# Mutating a minibinder against a DUF3301 protein

The starting design is an 86-residue minibinder that lays two helices against a DUF3301 domain-containing protein from Oceanospirillaceae.

Target sequence: MLGWLYFLTACVLLYLFWNRQQQAKSMALKAVRKHCQQEDVQLLDDTLVMSGMAVRRGPGGWRLHREFRFEFSSTGDERYEGKVTLAGRHIIGLRLQAHRIH

Starting binder sequence: SEEEIIDILTLINLIILILFLKDEIEDLKDIIEELKEVGGGDEEEEEELKQQIIQTIINIIVLIIQIIIHIIVFIIRLIKRALKNQ

Modelled complex:
Amino acid sequence: MLGWLYFLTACVLLYLFWNRQQQAKSMALKAVRKHCQQEDVQLLDDTLVMSGMAVRRGPGGWRLHREFRFEFSSTGDERYEGKVTLAGRHIIGLRLQAHRIH
Amino acid sequence: SEEEIIDILTLINLIILILFLKDEIEDLKDIIEELKEVGGGDEEEEEELKQQIIQTIINIIVLIIQIIIHIIVFIIRLIKRALKNQ
Repeated sequence: MLGWLYFLTACVLLYLFWNRQQQAKSMALKAVRKHCQQEDVQLLDDTLVMSGMAVRRGPGGWRLHREFRFEFSSTGDERYEGKVTLAGRHIIGLRLQAHRIH
Repeated sequence: SEEEIIDILTLINLIILILFLKDEIEDLKDIIEELKEVGGGDEEEEEELKQQIIQTIINIIVLIIQIIIHIIVFIIRLIKRALKNQ
């Protein structure tokens, strides 16, 4: 009985954690695509990866902060790095590396 | 002290479940706020937010059930120990 309870608990927690990670990645990707479009740079496909996770005090109290790293190109010949940070469901930071505009 | 290990493990699981529940509740509040801001302006986004609300409520119910089960198990174990010591 107890073994099944702990196994079931682990399954539920893993499912919830996985589900929240996918939602966060989707939200980050949407925000990054919009910002890259606004800055006239091209987001390099499949480069968005999570680079950090921490519980920090932010807007609305203590929330899990997720940091994502991505790469973009301004002229097509080079790669630049960007970062997006989420506090729960909120985008609290989005930063593009200094890049050539022309 | 196998029983001590089981009790400690149950308490650790309770703490983890409560933290997940708190996070889900905060997410539900945020999704409801987002839905209010959309206010019918984008029907596709409104539908997506409603589906997320339903999923979040289901997650909360599951977490509450898991917490209740762990509490009941812990209480039953305490009662059984108290009865053995009589």

At one end of the interface, binder residues including Leu17, Phe20 and Leu63 cover a largely hydrophobic stretch of target helix, from Leu5 to Leu16. At the other, the binder's Glu24, Asp27, Asp30 and Glu34 form salt bridges with a basic patch made of target Arg20, Arg63 and Arg89.

All structures and binding effects here are computed predictions, not laboratory measurements. Each mutant is made from the best design so far, called the parent, and compared with it. Mutations are always in the binder.

## Leu49Phe and Ile69Glu

Q: Would I regret ordering Leu49Phe with Ile69Glu?

A: Not really; predicted binding is about the same, and the parent stays. Either residue at 49 only grazes target Arg89. Glu69 rests against target Leu5 as isoleucine does, perhaps using the nonpolar stem of its side chain.

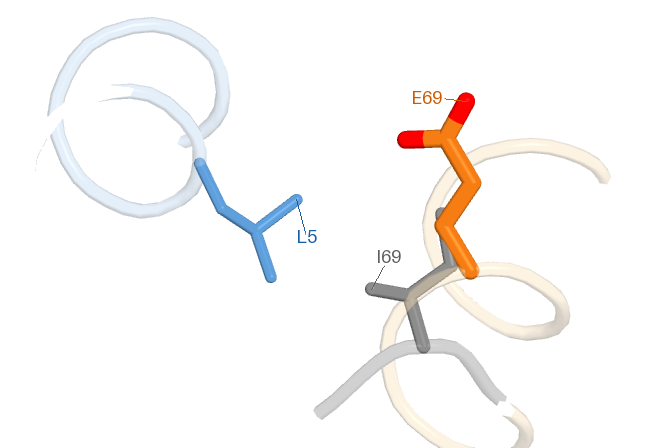
Ile69Glu beside target Leu5, with the old side chain gray, the new one orange and the target blue. Only one of the repeated predictions is pictured each time, with dashes for its possible hydrogen bonds; only those that persist from model to model count as bonds in the text.

## Ile6Gln and Glu26Gln

Q: If we introduce Ile6Gln and Glu26Gln, should we expect improvement?

A: Yes, improvement is expected, and this mutant becomes the parent. Ile6 hardly reaches target Leu2 and Tyr6, whereas Gln6 makes a backbone hydrogen bond with that tyrosine. Gln26 settles against target Arg63, which Glu26 only brushes. Binder Asp23 also gains a salt bridge to that arginine, while binder Asp30 loses its packing against target His90. Either mutation could be responsible for the gain.

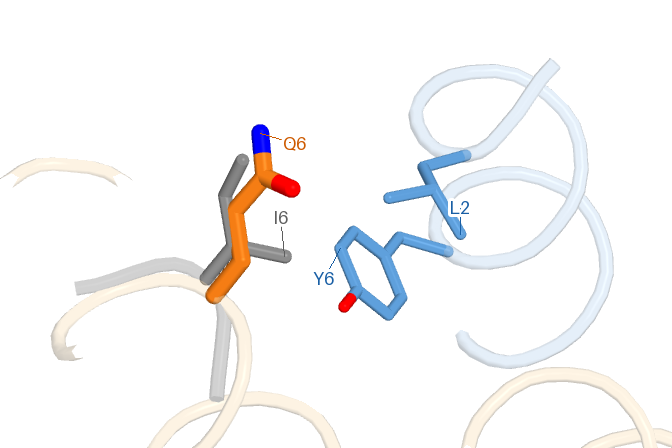
Ile6Gln with target Leu2 and Tyr6.

## Ile31Val

Q: Does Ile31Val reduce affinity for the target?

A: No, predicted affinity holds, and the parent is kept. Both side chains lean on target Arg89, so isoleucine's extra carbon seems to add little.

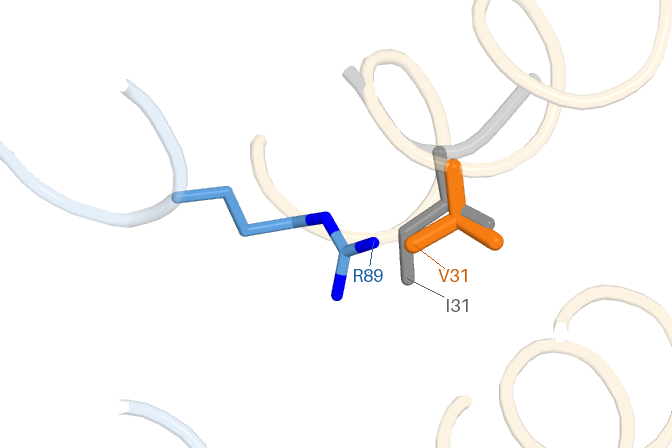
Ile31Val next to target Arg89.

## His70Trp

Q: Is His70Trp harmful or helpful?

A: Neither, by the prediction, so His70 stays. Tryptophan keeps the contact with target Leu5 and the hydrogen bond to target Thr9, but its packing shifts from that threonine to target Tyr6. Binder Gln6, Leu9 and Thr10 lose their hold on the tyrosine, so the larger ring may simply trade contacts.

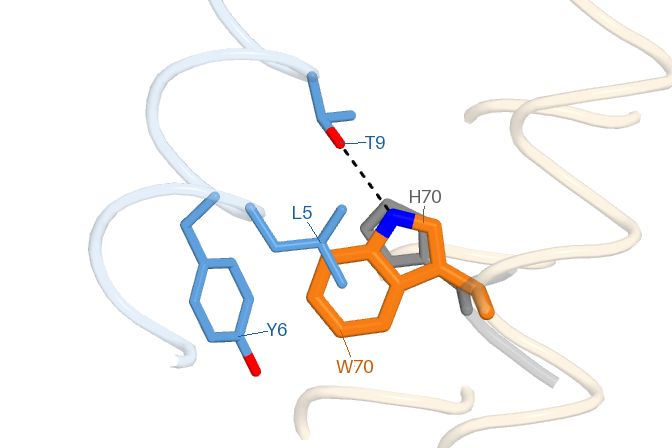
His70Trp among target Leu5, Tyr6 and Thr9.

## Leu9Thr and Asp30Asn

Q: Is Leu9Thr with Asp30Asn an order I'd regret?

A: Probably; modelled binding gets worse, and both are dropped. Thr9 meets target Tyr6 as leucine does, but neutral Asn30 gives up aspartate's salt bridge with target Arg63. That lost charge pair is a plausible cause, though the mutations are not tested separately.

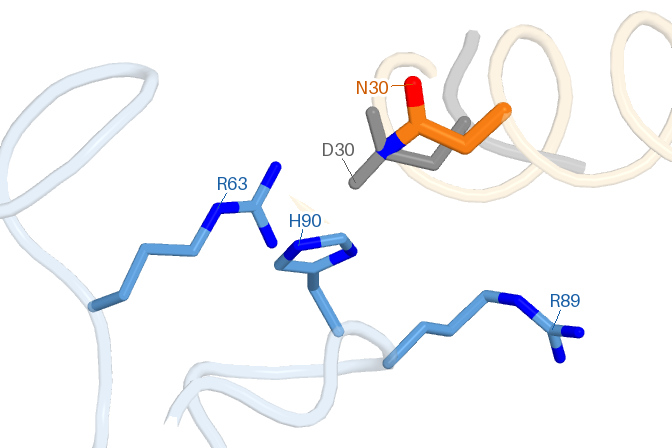
Asp30Asn with target Arg63, Arg89 and His90.

## Ile31Glu

Q: Should we expect Ile31Glu to improve the binder?

A: Yes, the prediction improves, and Glu31 joins the parent. It preserves isoleucine's packing against target Arg89 and adds salt bridges to target Arg20 and Arg89. Binder Gln52 also gains a hydrogen bond to target Gln23. Since valine changes little here, the benefit probably comes from placing a negative charge between the arginines.

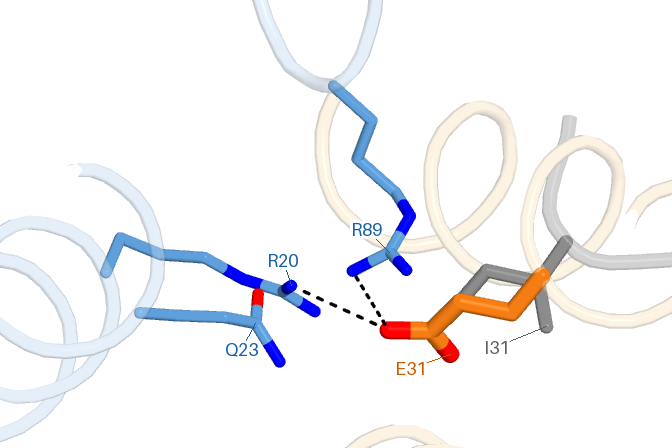
Ile31Glu with target Arg20, Gln23 and Arg89.

## Asp23Phe

Q: Does Asp23Phe lower affinity?

A: No, computed affinity stays about level, and Asp23 is retained. Phenylalanine exchanges a salt bridge with target Arg63 for glancing contact with target Val55, Trp62 and Arg63. Binder Gln26 and Asp27 also let go of that arginine, but Gln26 gains a hydrogen bond to the backbone of target Trp62, which may partly compensate.

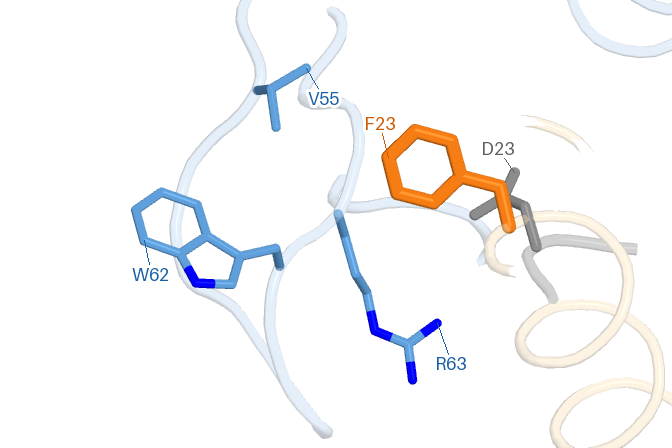
Asp23Phe near target Val55, Trp62 and Arg63.

## Arg77Pro

Q: Does Arg77Pro help or harm?

A: Neither, according to the model, and the parent stands. Arg77 lies against target Leu2, while proline makes no lasting contact. Proline also tends to disrupt helices, so the tolerance suggests that this edge of the interface matters little.

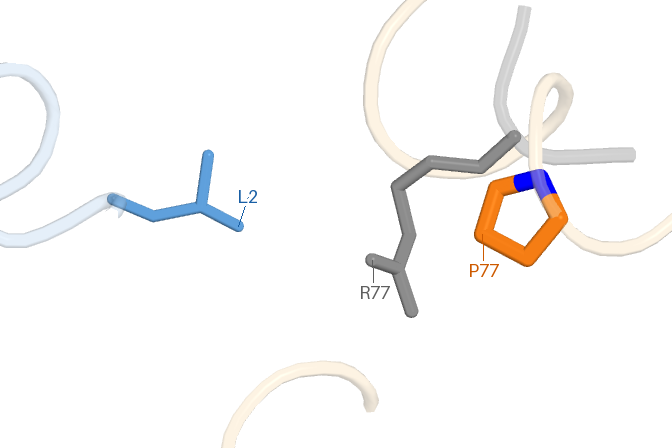
Arg77Pro with target Leu2.

## Glu34Phe

Q: Binding-wise, would I regret Glu34Phe?

A: Probably; binding is predicted to weaken, so Glu34 stays. Phenylalanine finds target Met27 but forfeits the salt bridge to target Arg89. Hydrogen bonds also disappear from binder Asp30 to target His90 and from binder Gln52 to target Gln23 and Arg89. New contacts elsewhere, including a salt bridge from binder Asp27 to target Arg89, apparently cannot replace this polar network.

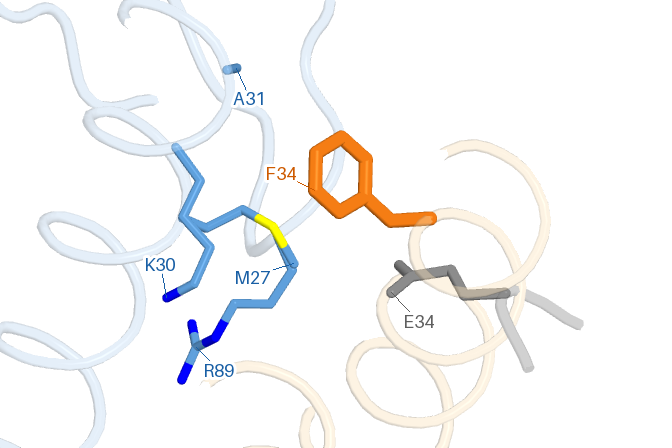
Glu34Phe with target Met27, Lys30, Ala31 and Arg89.

## Leu9Phe

Q: If we introduce Leu9Phe, should the binder improve?

A: No, expect no meaningful change, and the parent is kept. Both side chains sit against target Tyr6, and an aromatic ring seems to offer no advantage over leucine.

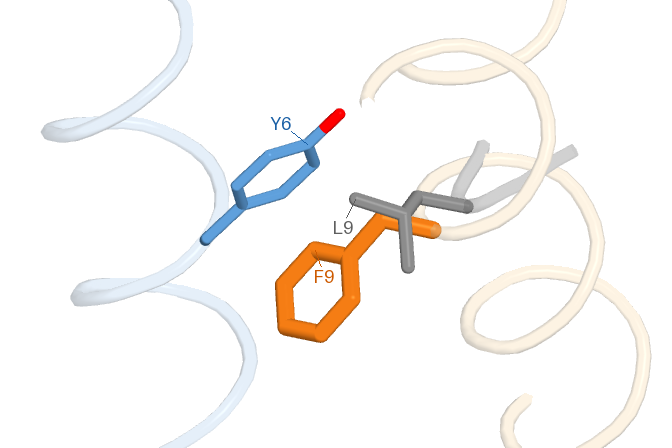
Leu9Phe beside target Tyr6.

## His70Leu

Q: Does His70Leu reduce affinity?

A: Yes, predicted affinity falls, and the mutant is set aside. Leucine still touches target Leu5 but loses histidine's packing and hydrogen bond with target Thr9. Tryptophan keeps that bond and is tolerated, which suggests that the threonine favors a polar partner here.

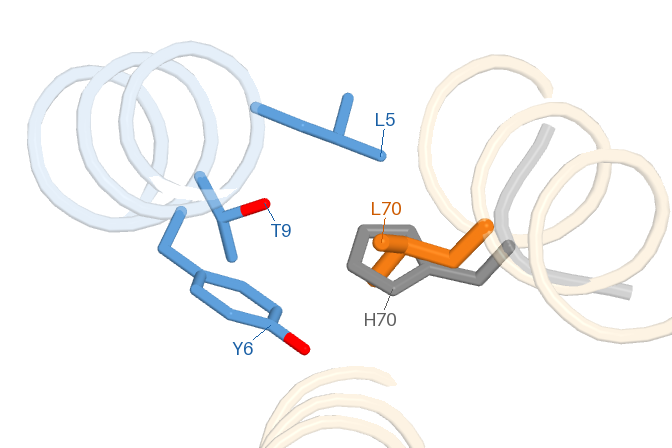
His70Leu with target Leu5, Tyr6 and Thr9.

## Asn13Ala and Asp27Ala

Q: Is Asn13Ala with Asp27Ala harmful or helpful?

A: Very harmful, the prediction says, so neither is kept. Asn13 has only faint contacts to lose, with target Tyr6 and Thr9. Asp27, however, forms salt bridges with target Arg20 and Arg63 and lies against target Arg89, whereas alanine only skims Arg20. Binder Asp23 and Gln26 also release target Arg63, and binder Asp30 loses its bond to target His90. Disruption around position 27 is the likelier cause, though it is not isolated.

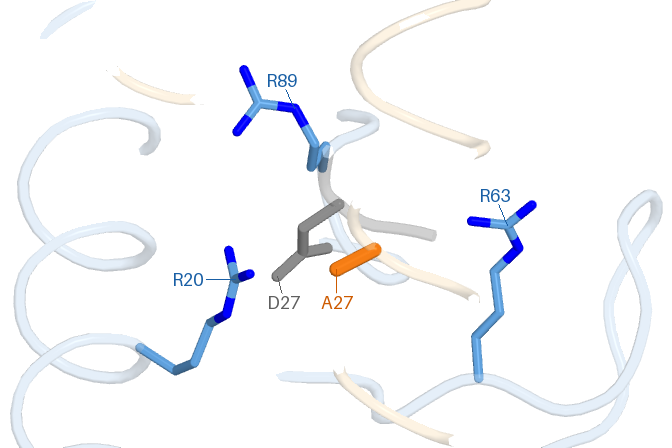
Asp27Ala among target Arg20, Arg63 and Arg89.

## Asp27Asn and Gln66Tyr

Q: Would I regret ordering Asp27Asn with Gln66Tyr?

A: No, predicted binding improves, and this mutant becomes the parent. Asn27 gives up aspartate's salt bridges but stays against target Arg20 and hydrogen-bonds to target Arg63. Tyr66 replaces glutamine's hydrogen bond to target Thr9 with packing across target Leu8, Thr9 and Val12, and binder Ile16 gains contact with target Leu13. The ring may cover that nonpolar surface better while asparagine preserves enough polar contact, but the credit belongs to the pair.

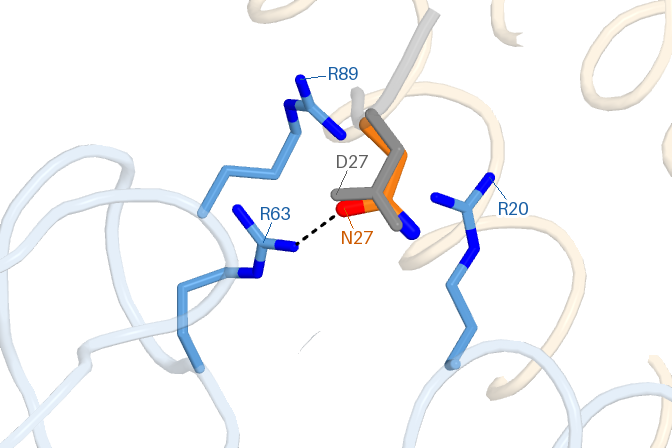
Asp27Asn with target Arg20, Arg63 and Arg89.

## Asp23Phe and Tyr66Leu

Q: Should we expect a gain from Asp23Phe with Tyr66Leu?

A: No, expect a decline; the parent stays. Phe23 nestles against target Val55, Trp62 and Arg63 at the cost of a salt bridge, and binder Asn27 and Asp30 lose hydrogen bonds. Leu66 retains only target Val12 from tyrosine's footprint. Asp23Phe alone is neutral in an earlier parent, which points toward position 66 without proving it.

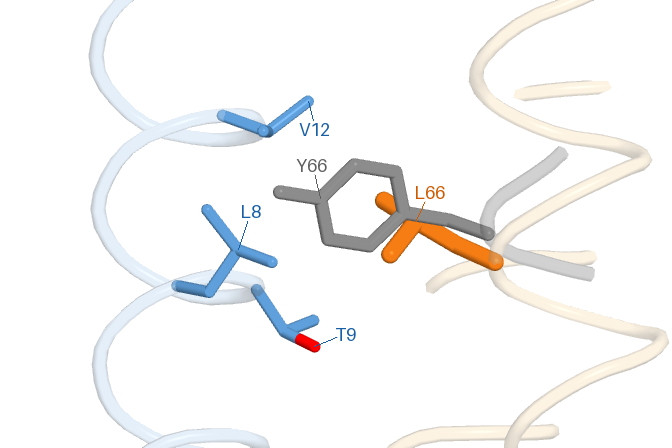
Tyr66Leu with target Leu8, Thr9 and Val12.

## Leu9Met and Glu48Lys

Q: Do Leu9Met and Glu48Lys reduce affinity?

A: No, modelled affinity is much the same, and neither is adopted. Methionine maintains leucine's contact with target Tyr6. Lys48 loses glutamate's salt bridge to target Lys30, but binder Glu45 takes it over, perhaps cushioning the charge reversal.

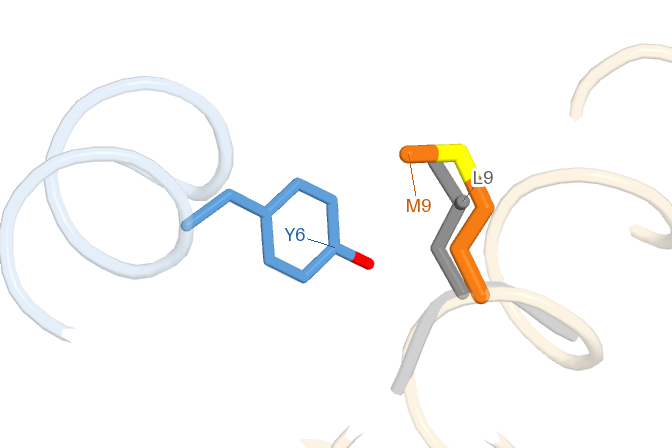
Leu9Met next to target Tyr6.

## Gly41Lys

Q: Is Gly41Lys helpful or harmful?

A: Neither, as modelled, so the parent is unchanged. Position 41 lies in a loop, where neither glycine nor lysine makes a persistent contact with the target.

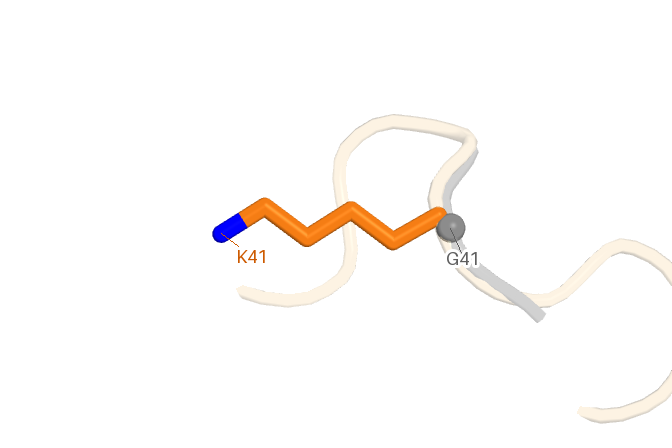
Gly41Lys, with no target residue close enough to draw.

## Glu24Gln and Tyr66Leu

Q: Is Glu24Gln with Tyr66Leu something I'd regret ordering?

A: Probably; predicted binding is far worse, and both are rejected. Leu66 again loses target Leu8 and Thr9, and Gln24 cannot sustain the salt bridge to target Arg20. Binder Asp23 and Asn27 switch their bonds from target Arg63 to Arg20, and binder Asp30 loses its bond to target His90. The drop exceeds that of the other Tyr66Leu mutant, suggesting that Glu24's charge helps organize this network.

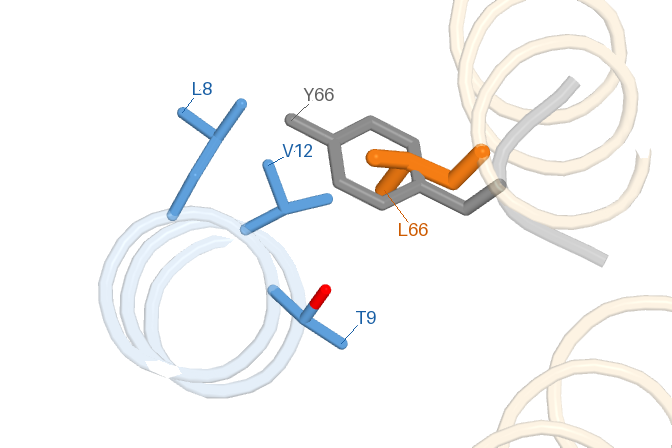
Tyr66Leu beside target Leu8, Thr9 and Val12.

## The resulting design

The best design carries Ile6Gln, Glu26Gln, Asp27Asn, Ile31Glu and Gln66Tyr. It is predicted to be far better than the start, and its interface is modelled with confidence.

Final binder sequence: SEEEIQDILTLINLIILILFLKDEIQNLKDEIEELKEVGGGDEEEEEELKQQIIQTIINIIVLIIYIIIHIIVFIIRLIKRALKNQ

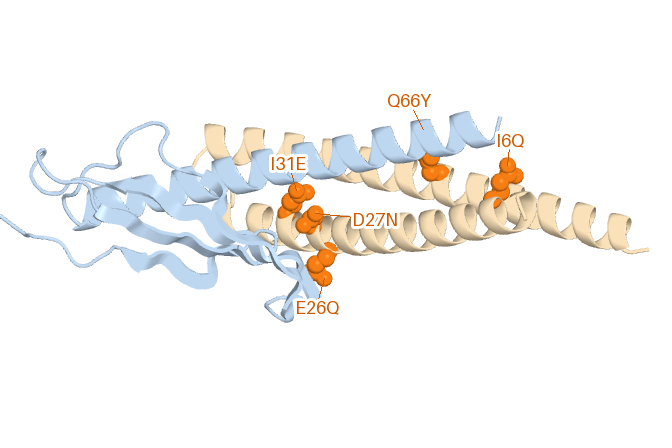
The final complex, with the target pale blue, the binder pale orange and side chains that differ from the start as orange spheres.

## What this target wants

Opposite the target's arginines, the predictions favor an acidic, hydrogen-bonding face on the binder's first helix. Single mutations support glutamate at 31 and 34, while paired ones suggest keeping Glu24 and Asp30. Position 27 appears to need a polar side chain, though not necessarily a charged one. Glutamines at 6 and 26 are favored as a pair.

Along the target's hydrophobic stretch, the predictions favor a broad side chain such as tyrosine at binder position 66, although it is never changed alone, and a residue at 70 that can hydrogen-bond to target Thr9. Binder Ile16, Leu17, Phe20 and Leu63 supply nonpolar packing but are untested. The changes tried at binder positions 41, 48, 49, 69 and 77 make little difference.

The predictions argue against a hydrophobic replacement for binder Glu34 and against leucine at 70. Less directly, they also warn against shrinking 27 or 66 and against neutralizing 24 or 30.